# Side-chain replacements in a nanobody directed at a Clostridia DUF1273 protein

The target was a DUF1273 family protein from a Clostridia bacterium, possibly a single domain of it: MIITFFGHSDFVSTPEVKGRLSEIIEESAKAGELTLYFGGYGNFDEFAFSVANSLKHKTRARHIFVTPYITESYEKNHLSYIKESYDGILYPPLEGVPYRFAISARNKWLVENSDLIVFFVRRRFGGAYTAYLHAKKKGKQIINLCNFSKTE

The starting binder was a nanobody (VHH) of 122 residues: QVQLQESGGGLVQAGGSLRLSCAAAGRAFSTYSMGWFRQAPGKEREFVGTMGGSGLLAYYADSVKGRFIISRDNAKNTVYLQMNSLKPEDTAVYYCAASSIGFFFPDLYDYWGQGTQVTVSS

Here is the predicted structure of the unmutated complex.
């Protein structure tokens, strides 16, 4: 089973959200082999990785860092941390995608190549909401850890 | 948009400690990943460490790992660099930087401070 995570960049955790995310990860691991995709993007991804790491001894999940590219600066400054912190690195096939759109294209790839997408999306705009709409369009299994804001 | 200002630099003896502060002015400070960089005379700017917007994850260059600690106070819009066991090689101008993109995308720091000088004497 493959799970990926998207949430707003201003995400702030609560004990309730942490408990719900922990339960999702633990229950998914009971069903078979678990792989978690992480994009390293925003506060919710930071949070999801932190929770997943705290559970790794119990779940034995594979944590995969998914990135559209490795620059020379990135390799020099960050690659050793990524190799130490994650079980693997995956480069999606984003042929012909301009650099400025690489993150958005990677996000679409993540949605399309995951079995379950866990969201924290409450606003109807931004990158996480765009990923949410794409997941719905593709008929993906979705769990949203919050409710959408009612109206403006 | 964020405006950044470092403070706390100075002269310190080898083996000593120093704490830098970076005050941020602007909206949505808690959404920015905050990085520390340094530049010694005649050298290129060098990555020191970074911390995610919520303060849950931090990561450091090998040269400072175990000696330097990043922390942040989102209520005060401030990020800190605690520098322990200082060496003459740590002598540099230290910069804070903010990224709106993400924790692991360090080439995309949008906003930079003016820098503060740290000098470590032997």

The site comprised target loops around Asp10 and Gly39 to Gly42, helical stretches from Asn43 to Ser50 and Tyr74 to Glu84, and nearby Phe65, Ile103 and Arg106. Both chains are numbered sequentially, without an antibody scheme. All structures were predicted by computation, and all outcomes were calculated from their interfaces rather than measured.

## 1. Positions 56 and 107

The first variant changed binder leucine 56 to phenylalanine in CDR2 and aspartate 107 to tryptophan in CDR3. Neither original residue had assignable contacts, because the starting design could not be placed reliably on the target. The modelled interaction became weaker. The variant could not be placed either, leaving no structural explanation.

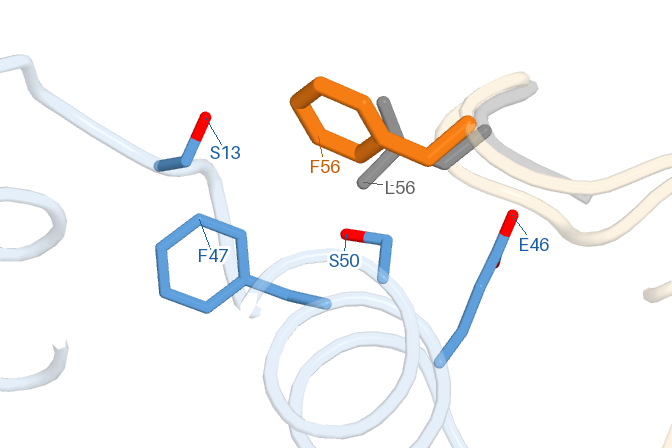
Binder leucine 56 to phenylalanine near target Glu46, Phe47 and Ser50, with the old side chain gray, the new one orange and target residues blue. Here and below, any dashes link polar atoms that lie close in one sampled model; the text counts only contacts that most of the models share.

## 2. Position 105

Again from the starting design, phenylalanine 105 to proline was tried in CDR3, where contacts remained undefined. This strengthened the modelled interaction, and the variant became the best design so far. A credible pose emerged, with Pro105 lying against target His78, Tyr81 and Ile82 and its backbone hydrogen-bonding to Tyr74. Proline restricts the backbone and may have held the loop in a shape suited to this surface.

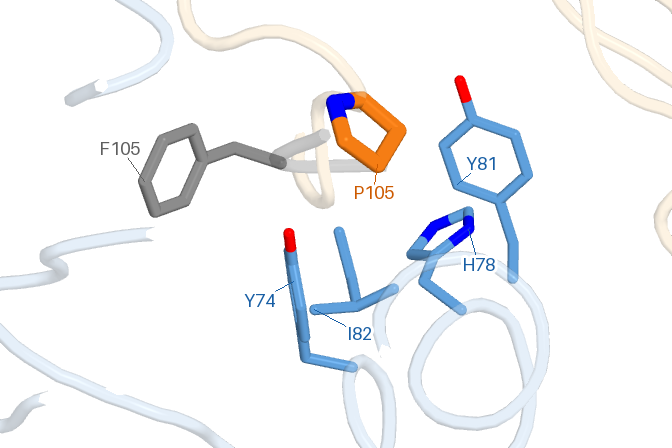
Binder phenylalanine 105 to proline beside target Tyr74, His78, Tyr81 and Ile82, with the old binder laid onto the new pose.

## 3. Positions 57 and 102

Leucine 57 to methionine in CDR2 accompanied glycine 102 to threonine in CDR3. Leu57 had rested on target Glu46, Phe49 and Ser50, with a backbone hydrogen bond to Glu46, while Gly102 bonded backbone to backbone with target Gly42. The modelled interaction weakened, and the pose became uncertain. Branched threonine may have strained the loop, although methionine could also have contributed.

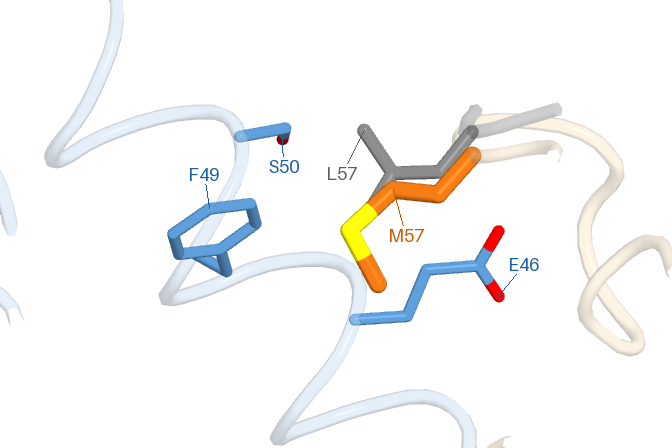
Binder leucine 57 to methionine beside target Glu46, Phe49 and Ser50.

## 4. Positions 31 and 104

This variant combined threonine 31 to serine in CDR1 with phenylalanine 104 to arginine in CDR3. Thr31 had touched target Asp10, and Phe104 had lain against Tyr81 while hydrogen-bonding to the Gly40 backbone. A much weaker modelled interaction followed, without a dependable pose. Exchanging an aromatic ring for a flexible, charged chain was a plausible, though unisolated, cause.

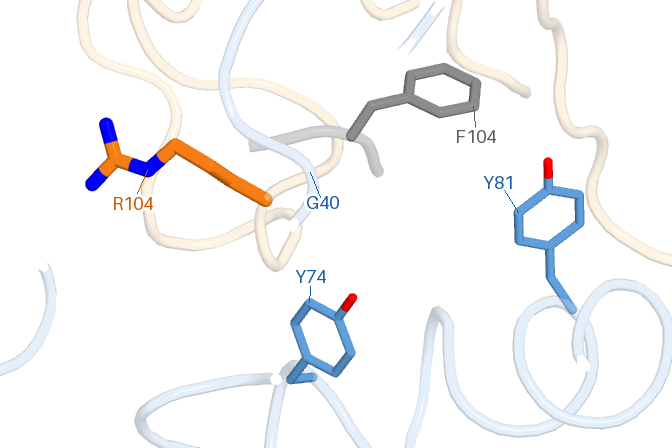
Binder phenylalanine 104 to arginine near target Gly40, Tyr74 and Tyr81, with the variant laid onto the earlier pose.

## 5. Positions 54 and 58

Within CDR2, the replacements were serine 54 to glycine and alanine 58 to serine. Ser54 had contacted target Asn43 and bonded through its backbone to Glu46, whereas Ala58 only grazed Tyr81. The modelled interaction grew stronger, and both replacements were retained. The Gly54 backbone now reached Asn43 as well as Glu46, perhaps because glycine allowed a closer turn. Ser58 remained peripheral, and binder Phe47 and Tyr59 lost contact with target His78.

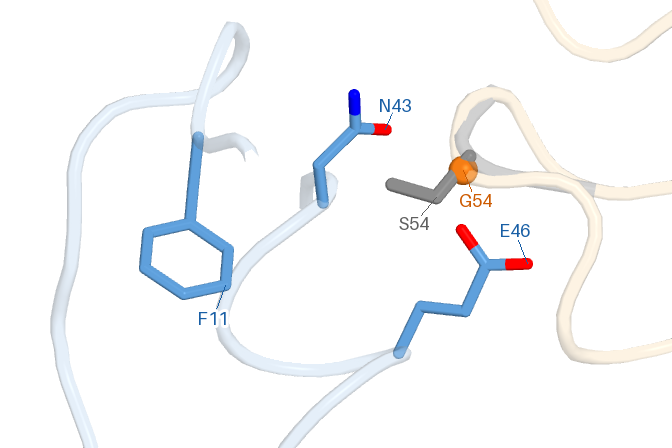
Binder serine 54 to glycine beside target Phe11, Asn43 and Glu46.

## 6. Positions 53 and 102

Glycine 53 to aspartate in CDR2 was paired with glycine 102 to glutamine in CDR3. Their backbones had hydrogen-bonded to target Glu46 and Gly42, respectively. The result was a weaker modelled interaction. In a different pose, Asp53 had no persistent partner, while Gln102 packed against target Ile89 and bonded to its backbone. Repulsion between Asp53 and Glu46, or crowding at either former glycine, may have displaced the binder.

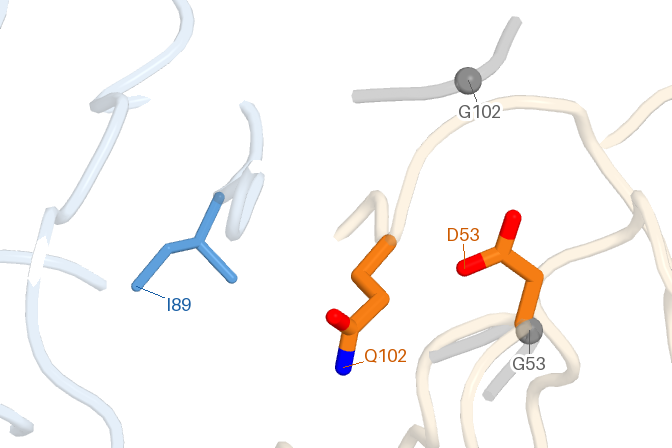
Binder glycine 102 to glutamine and glycine 53 to aspartate with target Ile89, the old binder laid onto the new pose.

## 7. Positions 104 and 107

In CDR3, phenylalanine 104 to arginine was now combined with aspartate 107 to tyrosine. Phe104 had engaged target Gly40 and Tyr81, while Asp107 merely brushed Ser73 and His78. The modelled interaction weakened sharply, and no reliable pose remained. Arg104 had now failed alongside different partners, suggesting that the ring against Tyr81 mattered.

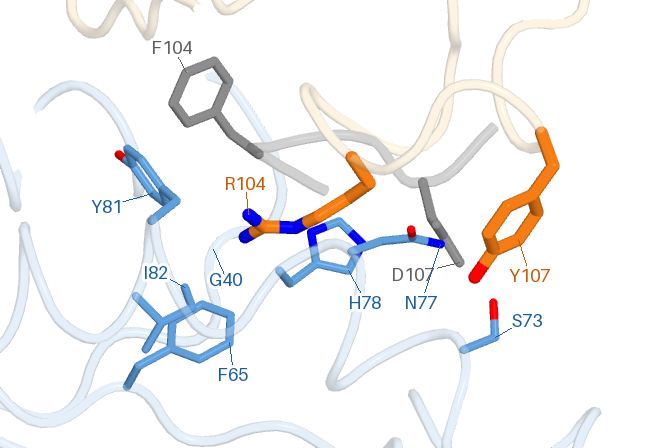
Binder aspartate 107 to tyrosine and phenylalanine 104 to arginine near target Gly40, Ser73, His78 and Tyr81, with the variant laid onto the earlier pose.

## 8. Positions 101 and 109

Also in CDR3 were isoleucine 101 to serine and tyrosine 109 to phenylalanine. Ile101 had scarcely reached target Tyr41, and Tyr109 had no lasting target contact. Together they made the modelled interaction stronger and were carried forward. Ser101 still only skimmed Tyr41, and Phe109 had no steady partner, so the contacts did not explain the gain.

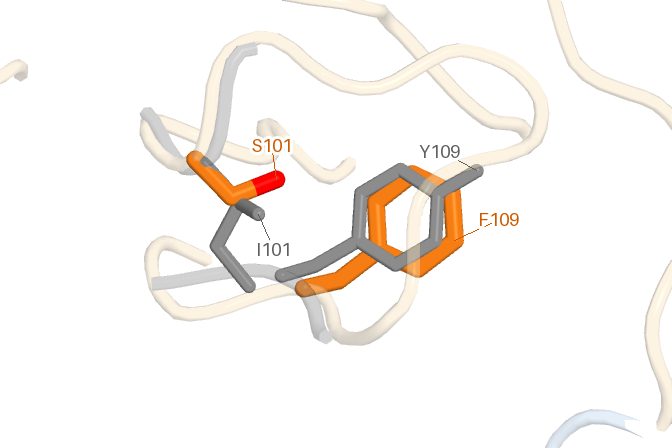
Binder isoleucine 101 to serine and tyrosine 109 to phenylalanine, with no target residue close enough to draw.

## 9. Position 57

Leucine 57 to alanine shortened a CDR2 side chain that had packed against target Glu46 and Phe49, beside a backbone hydrogen bond to Glu46. The modelled interaction lost strength. Ala57 preserved its Glu46 contacts but no longer reached Phe49. This isolated replacement suggested that hydrophobic contact with that ring was valuable.

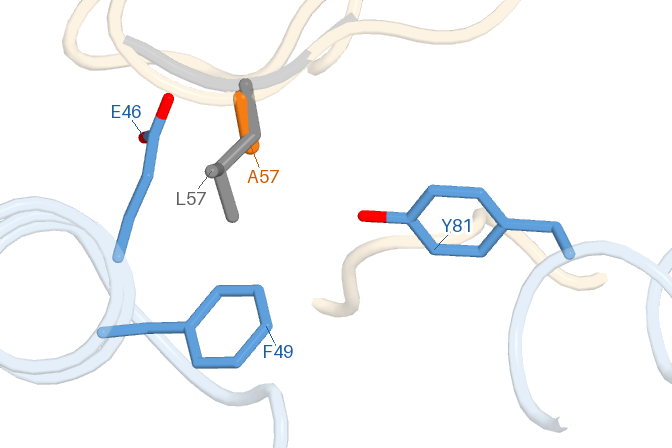
Binder leucine 57 to alanine near target Glu46, Phe49 and Tyr81.

## 10. Positions 54 and 99

A reversion of glycine 54 to serine in CDR2 came with serine 99 to glycine in CDR3. The Gly54 backbone had bonded to target Asn43 and Glu46, while Ser99 had no consistent contact. The modelled interaction was weaker. Ser54 added a side-chain hydrogen bond to Glu46 but lost the bond to Asn43, and Gly99 gained no partner. This agreed with variant 5 in favoring glycine at 54, though neither comparison isolated it.

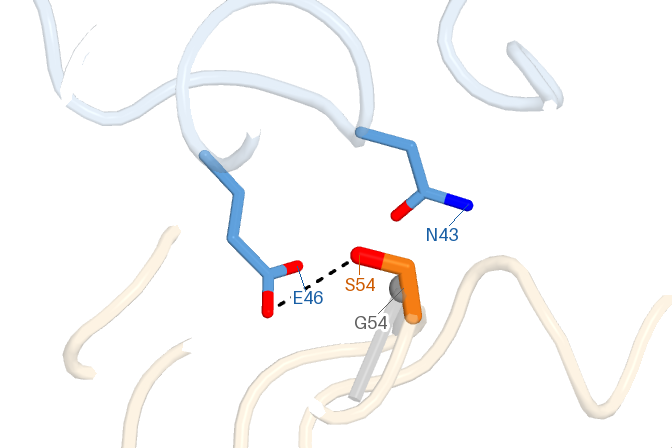
Binder glycine 54 to serine beside target Asn43 and Glu46.

## 11. Positions 101 and 105

Serine 101 to phenylalanine and proline 105 to tryptophan enlarged CDR3. Ser101 had lightly touched target Tyr41, and Pro105 had engaged Tyr74, His78, Tyr81 and Ile82. The modelled interaction became far weaker. Phe101 met target Tyr41 and Ile103, Trp105 moved to Phe65 and Thr67 through Tyr69, and binder Phe104 gained nonpolar contacts. However, binder Gly55, Gly102 and Phe103 lost their respective links to Glu46, Gly42 and Tyr41. The added bulk probably rearranged the loop at the expense of these anchors.

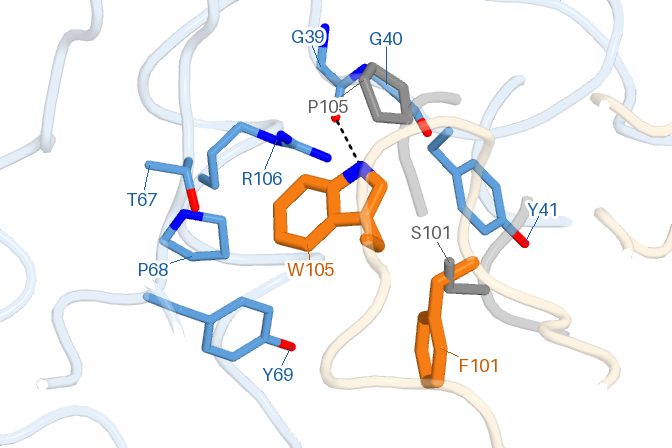
Binder proline 105 to tryptophan and serine 101 to phenylalanine near target Tyr41, Thr67, Pro68 and Tyr69, with the old binder laid onto the new pose.

## 12. Positions 52 and 59

CDR2 received glycine 52 to arginine and tyrosine 59 to leucine. Gly52 had just reached target Glu46, while Tyr59 hydrogen-bonded to Ser80 and leaned on Tyr81. The pair weakened the modelled interaction. Arg52 formed a salt bridge with target Asp45 and bonded to the Gly40 and Gly42 backbones, but Leu59 kept only the Tyr81 contact. Binder Gly53 lost its bond to Glu46, and binder Phe103 shifted from target Ile103 toward Phe65 and Tyr74. The new polar contacts apparently did not repay these disturbances.

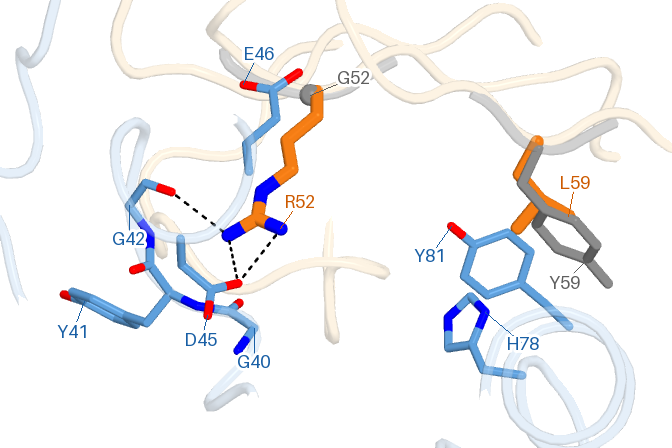
Binder glycine 52 to arginine and tyrosine 59 to leucine near target Gly40, Gly42, Asp45, Glu46 and Tyr81.

## 13. Positions 57 and 102

Leucine 57 to threonine in CDR2 joined glycine 102 to serine in CDR3. Leu57 had contacted target Glu46 and Phe49, and Gly102 had paired with the Gly42 backbone. Strength fell steeply in the modelled interaction. Those contacts nevertheless survived, with Thr57 adding a hydrogen bond to Glu46 and Ser102 touching Tyr41. Binder Tyr59 lost its bond to Ser80, and threonine probably covered Phe49 less well, but the contacts hardly explained so large a decline.

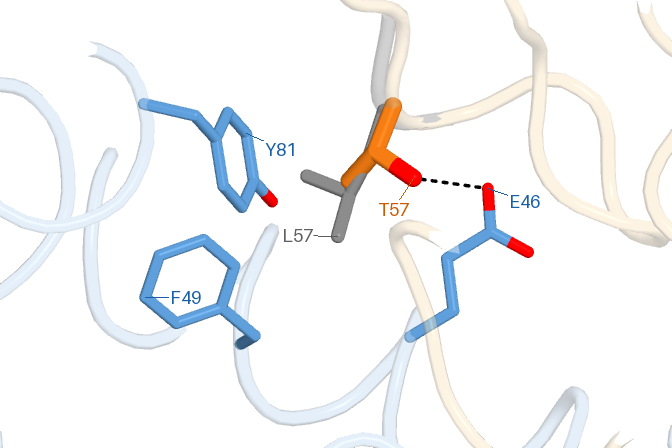
Binder leucine 57 to threonine near target Glu46, Phe49 and Tyr81.

## 14. Positions 102 and 107

Glycine 102 to tyrosine and aspartate 107 to valine both fell in CDR3. Gly102 had bonded to the target Gly42 backbone, and Asp107 by now rested on Tyr74. The modelled interaction came out weaker. Tyr102 kept the backbone bond and reached target Ser9 and Tyr41, while Val107 contacted Tyr69 instead of Tyr74. Every variant with a side chain at 102 had fared worse, perhaps because the loop needed glycine's conformational freedom, although each carried another replacement.

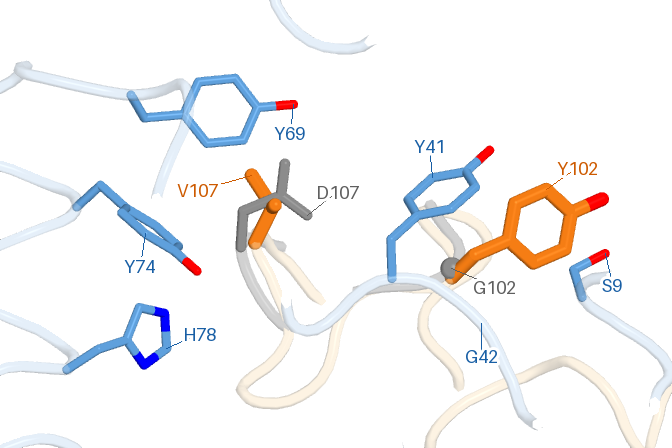
Binder glycine 102 to tyrosine and aspartate 107 to valine near target Ser9, Tyr41, Gly42, Tyr69 and Tyr74.

## 15. Positions 57 and 103

Leucine 57 to methionine in CDR2 was tested with phenylalanine 103 to glutamine in CDR3. Leu57 had engaged target Glu46 and Phe49, while Phe103 lay against target Tyr41 and Ile103. The modelled interaction was greatly weakened. Met57 preserved leucine's contacts, but Gln103 turned to target Pro68 and hydrogen-bonded to Arg106 and the Gly39 backbone. Target Tyr81 exchanged binder Phe104 and Pro105 for binder Phe47, and binder Tyr59 traded its Ser80 bond for contact with Ile82. Loss of the aromatic anchor at 103 seemed the likelier cause.

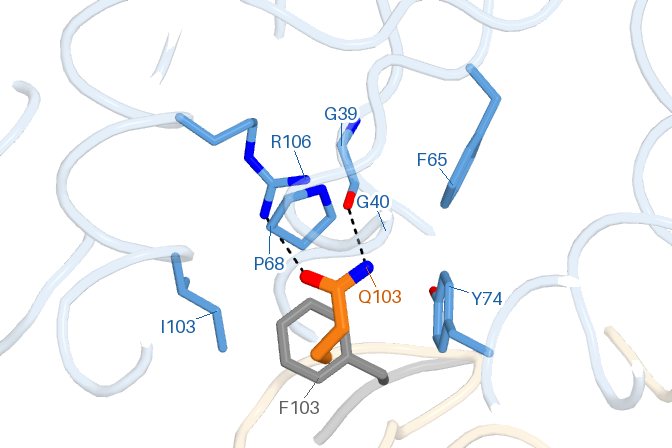
Binder phenylalanine 103 to glutamine near target Gly39, Pro68, Ile103 and Arg106.

## 16. Positions 59 and 106

Tyrosine 59 to glycine in CDR2 was combined with proline 106 to glutamate in CDR3. Tyr59 had engaged target Ser80 and Tyr81, and the Pro106 backbone had hydrogen-bonded to His78. A far weaker modelled interaction resulted, and the pose shifted. Gly59 hardly reached Tyr81, while Glu106 bonded to target Thr71 and Ser73 and lay against Tyr74 and His78. Binder Phe47 gained contacts, but Gly102 lost its bond to Gly42, and binder Phe103 left target Tyr41 and Ile103, bonding instead to the Gly40 backbone. Removing both an aromatic contact and a backbone restraint probably let the binder slide.

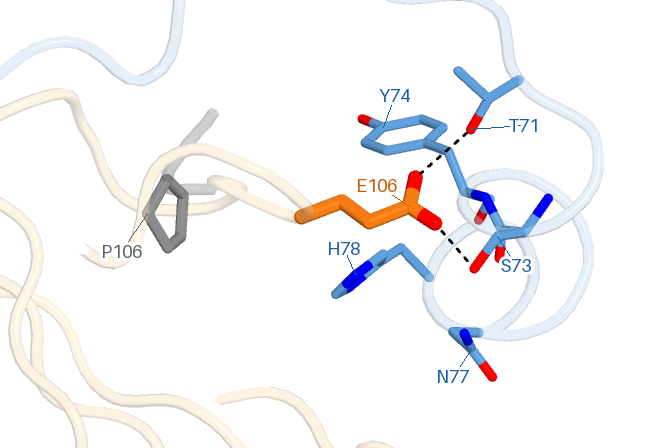
Binder proline 106 to glutamate near target Thr71, Ser73, Tyr74 and His78, with the old binder laid onto the new pose.

## The resulting design

Variant 8 was the best overall, carrying Gly54, Ser58, Ser101, Pro105 and Phe109. Its modelled interaction was far stronger than that of the start, and its interface was confidently predicted.

Its sequence was: QVQLQESGGGLVQAGGSLRLSCAAAGRAFSTYSMGWFRQAPGKEREFVGTMGGGGLLSYYADSVKGRFIISRDNAKNTVYLQMNSLKPEDTAVYYCAASSSGFFPPDLFDYWGQGTQVTVSS

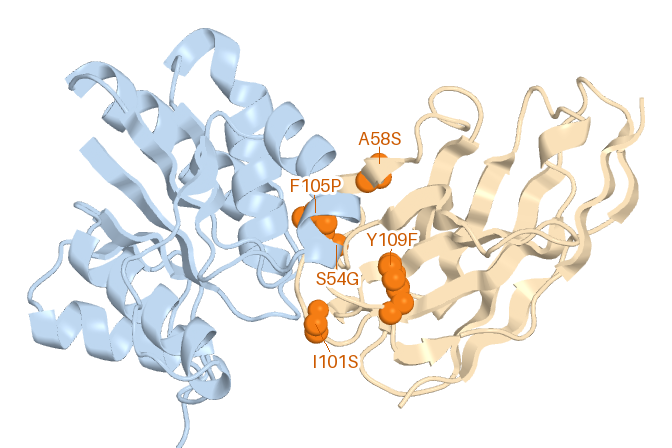
The whole final complex, with the target pale blue, the binder pale orange and side chains differing from the start as orange spheres.

## What the target asks of a binder

In CDR2, the predictions favored glycines at 53 to 55 within a run of backbone hydrogen bonds to target Glu46, with Gly54 also reaching Asn43. Binder Leu56 covered target Phe47 and Ser50, Leu57 supplied hydrophobic reach to Phe49, and Tyr59 offered a hydroxyl to Ser80 and a ring to Tyr81. Binder Ser30, Thr31 and framework Lys65 added contacts with target Asn43, Asp10 and Glu84, the last a salt bridge.

In CDR3, they favored glycine at 102 against the target Gly42 backbone, followed by aromatic rings at 103, against target Tyr41 and Ile103, and at 104, against Tyr81. Prolines at 105 and 106 suited the surface around target Tyr74 and His78, with the clearest evidence for Pro105. Variants that replaced Asp107 all did worse.

Since most replacements came in pairs, these preferences remained inferences. The predictions argued against enlarging the interface glycines, shortening Leu57, putting bulky rings at 105, or trading aromatic anchors for polar side chains, even where new hydrogen bonds appeared.